# Substitutions in a minibinder against a bacterial WGR domain-containing protein

The target was a bacterial WGR domain-containing protein: MIVLDSIAPEDSRYRQYVIGIQNCLFGGVYLTTSWGRVDGSRLQRREYWFATEDEALAKARSVLRTRMRHNYQVISEGPLFERIQAQ

The starting minibinder was: LSFLRSLLSLLKEELKILMFEKNPEKFEEMAKEISEMADEILEELKRRKEEKKKEDEDDEDEDDEVEQMTSMVKFVMYMAEKMRKLFMAMNA

Predicted starting complex, target first:
Amino acid sequence: MIVLDSIAPEDSRYRQYVIGIQNCLFGGVYLTTSWGRVDGSRLQRREYWFATEDEALAKARSVLRTRMRHNYQVISEGPLFERIQAQ
Amino acid sequence: LSFLRSLLSLLKEELKILMFEKNPEKFEEMAKEISEMADEILEELKRRKEEKKKEDEDDEDEDDEVEQMTSMVKFVMYMAEKMRKLFMAMNA
Repeated sequence: MIVLDSIAPEDSRYRQYVIGIQNCLFGGVYLTTSWGRVDGSRLQRREYWFATEDEALAKARSVLRTRMRHNYQVISEGPLFERIQAQ
Repeated sequence: LSFLRSLLSLLKEELKILMFEKNPEKFEEMAKEISEMADEILEELKRRKEEKKKEDEDDEDEDDEVEQMTSMVKFVMYMAEKMRKLFMAMNA
């Protein structure tokens, strides 16, 4: 799971973005993205399915780059973040 | 896109029913219909992706909905084919 924040009090911006990955029982991998305010209100969520882990990691990397381009900072690293960086 | 979202929701419900359906004739018919509908939805999503290259409000909090829907349609197709193979193996 990767957690990113975008905090700019002067613009009333208190946003959070979360990226998660999970194996699917029937095969393949789920990638989840969720976003909203840092207090958890107005949370939105999307779920993707990919046939392979490599495809899921590629999407996660793309999402991570897009969020960082929009002034998000990674605040919680984990196995997913390390696996994306290794590629 | 609202219409496609509704069709995808219907597909997911039909897949759920298929997973618990025990009637062999209904099962095969449903599995085929699910796969055909999924293929049609996937083609329309591909068409929309090619037409829509605006990174419109690349809203920092919005992922590509067309891409997300495409991945879920592919999941339905994968599951439907998997269930068909399992069903045929059990009833051979």

All structures and outcomes described here were computed from models of the interface, not measured.

## The two ends of the contact helix

The first design carried S35M, E67D and Y78H, and its predicted affinity was much higher than that of the starting binder. On binder helix 3, the shorter D67 kept the salt bridge to target K59 and added packing against target Y48. H78, like the tyrosine before it, hydrogen-bonded to the backbone of target F26 and rested on target W49. Binder D61 gained a salt bridge to target R46, while position 35, in helix 2, made no lasting contact. A better fit between acidic and basic residues may have helped, though no substitution was tested alone. This design became the baseline.

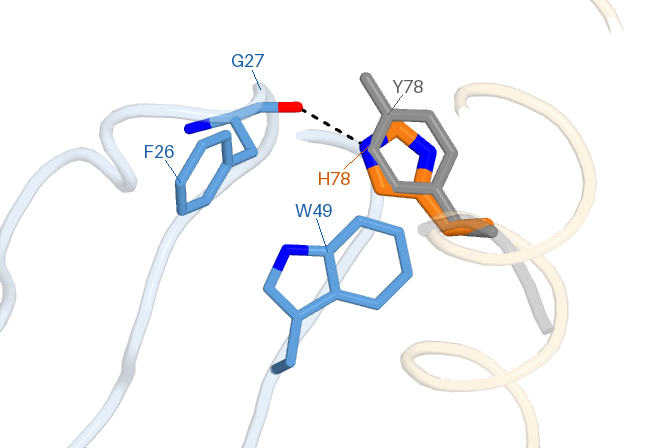
Y78H beside target F26, G27 and W49, with the old side chain gray, the new one orange and target residues blue. The close-ups each come from a single predicted structure, whose polar contacts are dashed; the description keeps to bonds found in a majority of the models.

With E60T, F75V and H78W, predicted binding was far weaker. The binder adopted a different pose, in which T60 had traded a hydrogen bond to target H70 for contacts with target W35 and R67. Neither V75 nor W78 held onto the target, suggesting that the surface around its W49 was sensitive to side-chain size and shape.

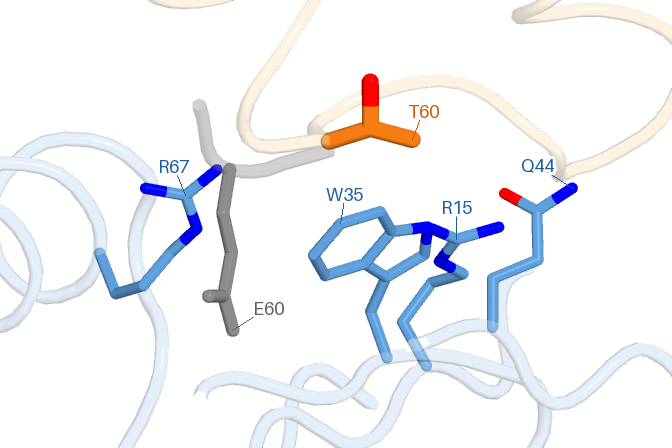
E60T near target R15, W35, Q44 and R67, with the old binder laid onto the new pose.

The calculation strongly disfavored D64L, D67E and Q68I. No reliable pose emerged. In the baseline, D64 and D67 both paired with target K59, and Q68 lay against target R46 and Y48. Leucine and isoleucine may have been poor partners for this charged, polar patch.

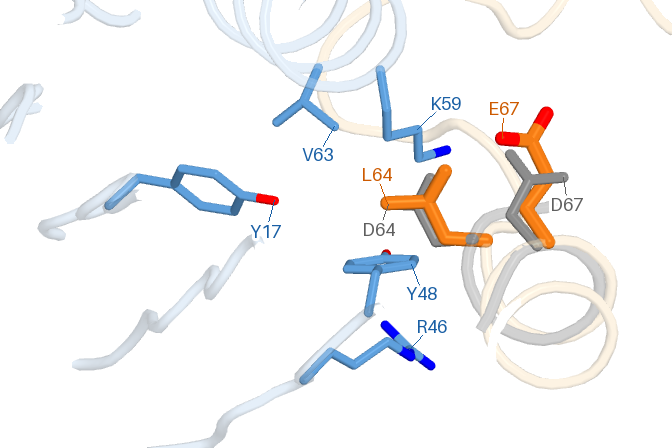
D64L and D67E laid onto the earlier pose, near target Y17, R46, Y48, K59 and V63.

## Along the target strand from R46 to W49

Predicted affinity decreased sharply with E65Q, F75Q and K82V, and the binder could not be placed with confidence. E65 and K82 had only grazed target R46 and F26, respectively, whereas F75 had packed against target W49. Replacing that aromatic ring with a polar amide was therefore a plausible cause.

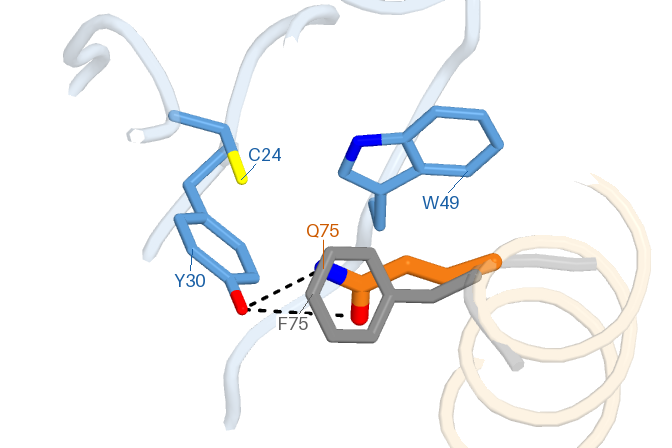
F75Q with target C24, Y30 and W49.

D61F, S71N and K82R gave much weaker predicted binding, with no dependable model of the complex. Phenylalanine could not supply the salt bridge from D61 to target R46. The small S71 had nestled against target Y48 and W49 and hydrogen-bonded to the W49 backbone, where asparagine may have been too bulky.

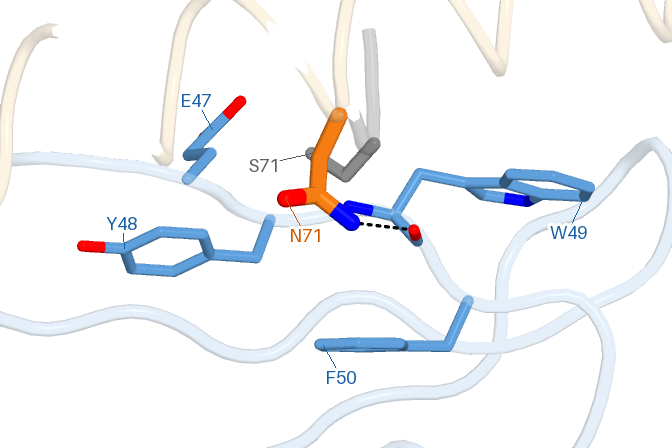
S71N with target E47, Y48, W49 and F50.

K52T, E60D and Q68E left predicted affinity about the same, so the baseline stayed. E68 preserved the packing against target R46 and Y48, adding a salt bridge to R46 and a hydrogen bond to the target E47 backbone. D60 lost the hydrogen bond to target H70, and position 52 in helix 2 remained out of contact. The gains and losses may have cancelled, or each may have mattered little.

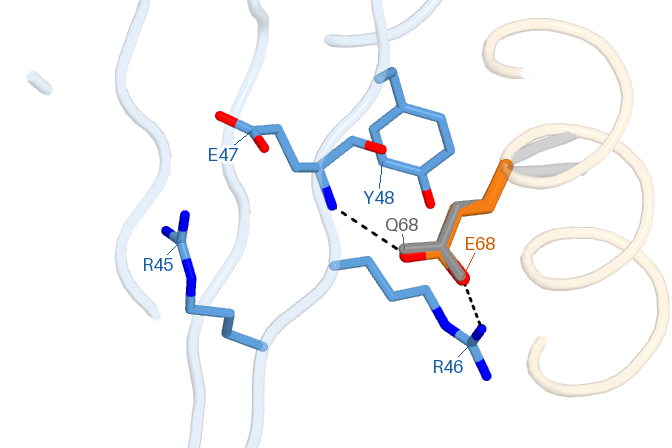
Q68E with target R45, R46, E47 and Y48.

The calculation was roughly indifferent to E57G, D61E and M72S, which were not carried forward. E61 kept the salt bridge to target R46 but not the backbone hydrogen bond, while binder Q68 gained a hydrogen bond to that arginine. Loop position 57 had no stable contact, and M72 had only brushed target E47, which may explain their tolerance.

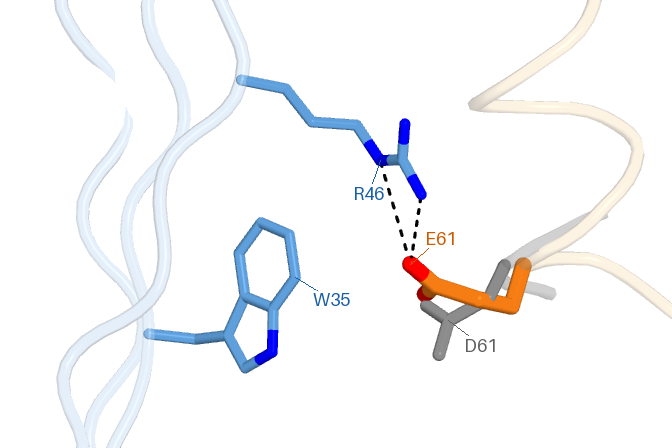
D61E with target W35 and R46.

## The target's F26 loop and its basic helix

Predicted affinity was lower for E60M, F75Y and K82A. M60 replaced the hydrogen bond to target H70 with packing against target T66, R67 and H70, and binder D64 gained a salt bridge to R67. Y75 still lay on target W49, while A82 lost a light touch on target F26. These contacts did not clearly explain the decrease.

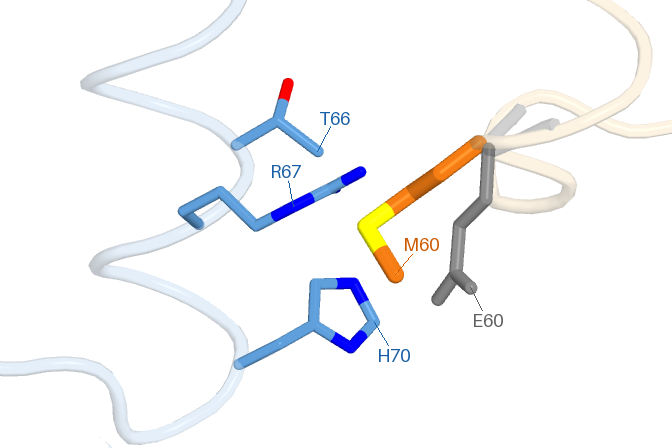
E60M with target T66, R67 and H70.

A design with E65Y, M72K and H78M was heavily disfavored by the calculation. M78 packed against target F26 and W49 but lacked the histidine's hydrogen bond to the F26 backbone. Y65 and K72 found no stable partners, and target R46 lost both its salt bridge with binder D61 and its packing with D64. Losses at either end of the helix could have been responsible.

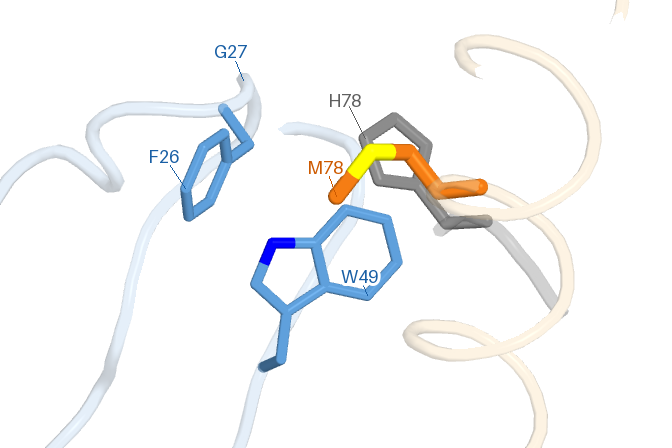
H78M with target F26, G27 and W49.

Combining D58L, E65N and D67S made predicted binding far weaker and left the pose uncertain. D67 had formed a salt bridge with target K59, E65 had skimmed target R46, and loop residue D58 had lightly touched target R69 and H70. Removing all these acids probably worsened the charge match with this basic surface.

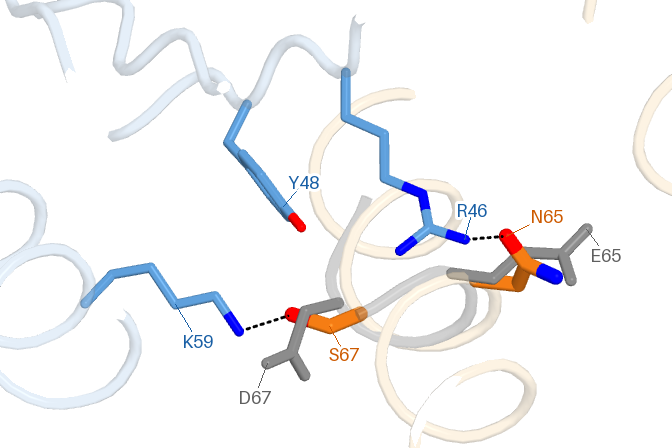
D67S and E65N with target R46, Y48 and K59.

Predicted affinity increased with I41L, E60A and E62Y, and this design became the baseline. A60 gave up the hydrogen bond to target H70 and only grazed target T66 and R67. Positions 41 (helix 2) and 62 (helix 3) had no lasting target contact before or after. Elsewhere, binder E65 gained a salt bridge to target R46, and D67 stopped packing against target Y48. The benefit may have been indirect, perhaps through the way helix 3 presented its acids, since alanine generally supports helices.

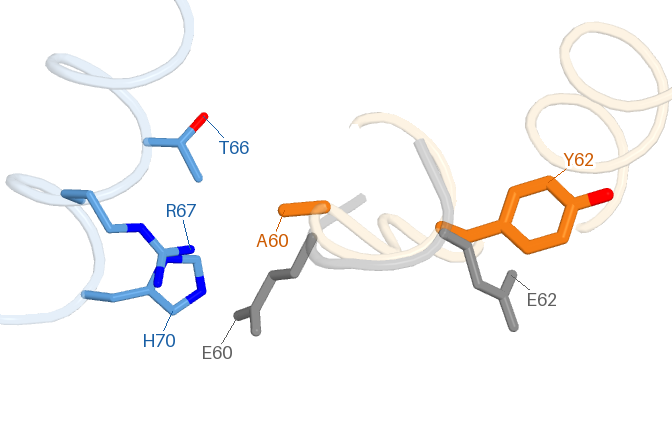
E60A and E62Y with target T66, R67 and H70.

## Around target R46, Y48 and K59

D61E, D64E and D67F lowered predicted affinity relative to the new baseline. The longer acids kept their salt bridges, E64 added a hydrogen bond to target Y48, and F67 packed against target Y48, F50 and K59. However, position 67 lost its salt bridge to K59 and position 61 its backbone hydrogen bond to target R46. Packing also shifted along the binder, growing at M72 and F75 and shrinking at S71 and K82. The added contacts apparently did not repay the losses.

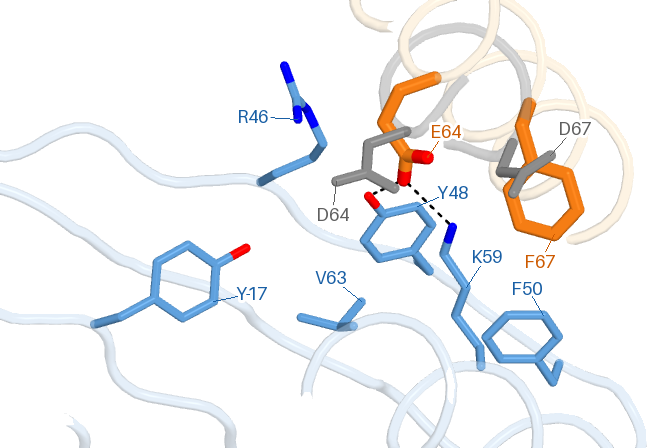
D64E and D67F with target Y17, R46, Y48, F50, K59 and V63.

For E44K, Q68E and F75M, predicted binding was weaker. E68 gained a salt bridge to target R46 while binder E65 lost its own, as though the acids competed. M75 reached target F26 and Y30 as well as W49, and position 44 stayed off the interface. Because Q68E had appeared in a neutral design, suspicion fell on losing the F75 ring, although the baseline had since changed.

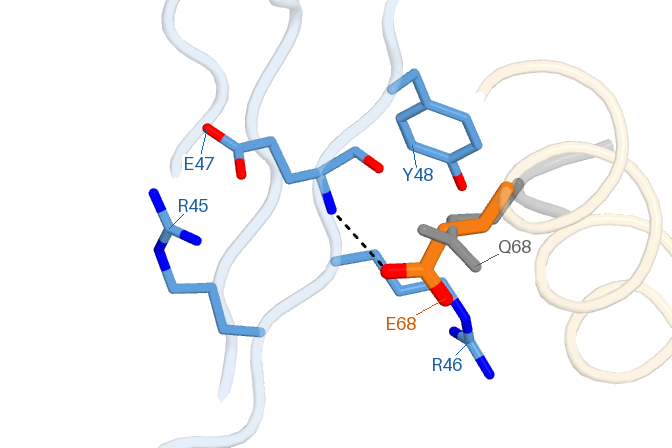
Q68E beside target R45, R46, E47 and Y48.

The substitutions D61S, D67Y and F75V greatly decreased predicted affinity, and no trustworthy pose was found. They removed acids that had paired with target R46 and K59, along with the ring that had rested on target W49. Any of these losses could have contributed.

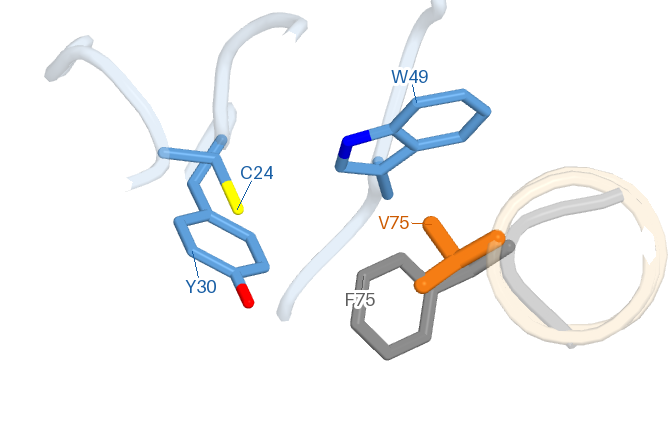
F75V laid onto the earlier pose, near target C24, Y30 and W49.

Predicted binding was much weaker with D61E, D64M and E65R. E61 still paired with target R46, but R65 lost that salt bridge and put a positive charge beside the arginine. M64 lay against target T66 instead of engaging R46 and K59, and binder D67 no longer packed against K59. A poorer charge match was the likely explanation.

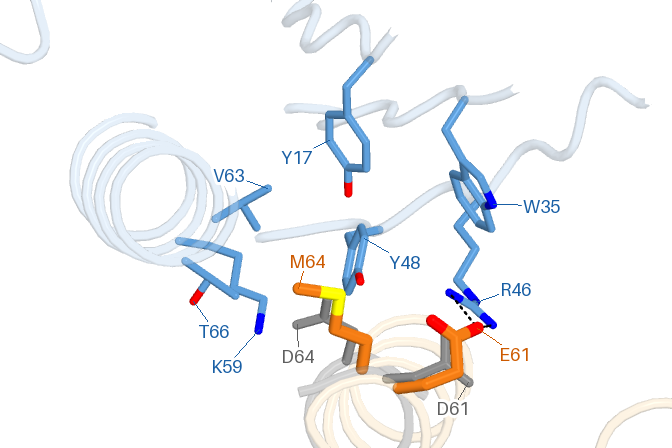
D64M and D61E with target Y17, W35, R46, Y48, K59, V63 and T66.

D64H, Q68Y and K74T were strongly disfavored by the calculation. H64 hydrogen-bonded to target Y48, K59 and T66 and packed along the target helix, but lacked the salt bridge to K59. Y68 lost the hydrogen bond to the target E47 backbone, and T74 scarcely reached target W49, where the lysine had packed. Binder D61 switched its salt bridge from target R46 to R67. The new contacts seemed a poor exchange for the old.

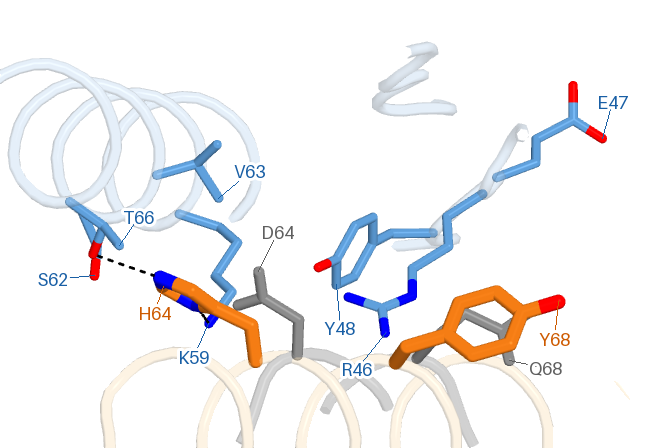
D64H and Q68Y with target R46, E47, Y48, K59, S62, V63 and T66.

## The whole interface

The best design overall carried S35M, E67D and Y78H together with I41L, E60A and E62Y. Its interface was modelled with confidence, and its predicted affinity was far higher than that of the starting binder.

Its sequence was: LSFLRSLLSLLKEELKILMFEKNPEKFEEMAKEIMEMADELLEELKRRKEEKKKEDEDDADYDDEVDQMTSMVKFVMHMAEKMRKLFMAMNA

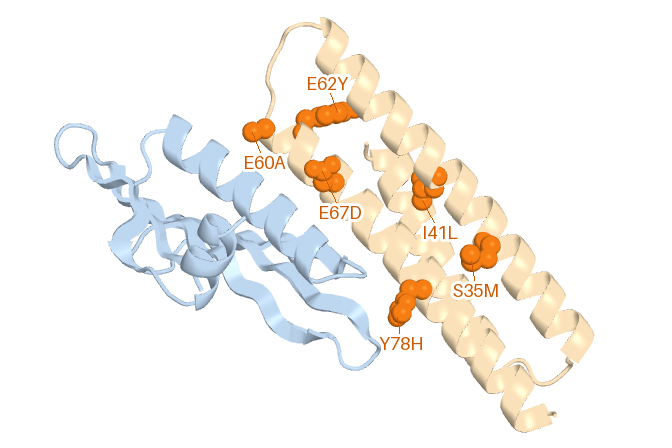
The final complex, with the target pale blue, the binder pale orange and side chains that differ from the start as orange spheres.

The predictions favored a binder whose helix 3 matched two kinds of target surface, although preferences at single positions remain inferences because substitutions always came in groups. Facing target R46 and K59, they favored acids: D61, D64, E65 and D67, with glutamate tolerated at 61 in one design. In the middle, Q68 and the small S71 offered polar side chains that could hydrogen-bond to the target strand's backbone. Facing the aromatic target residues W49 and F26, the predictions favored phenylalanine at 75 and a hydrogen-bonding ring, histidine, at 78, supported by packing from K74, M79 and K82. Position 60 did not need its hydrogen bond.

The calculation disfavored designs that neutralized or reversed the acids facing R46 and K59, put hydrophobic or aromatic bulk at 68, enlarged S71, or replaced F75 or H78. Extra contacts did not rescue predicted affinity in those designs.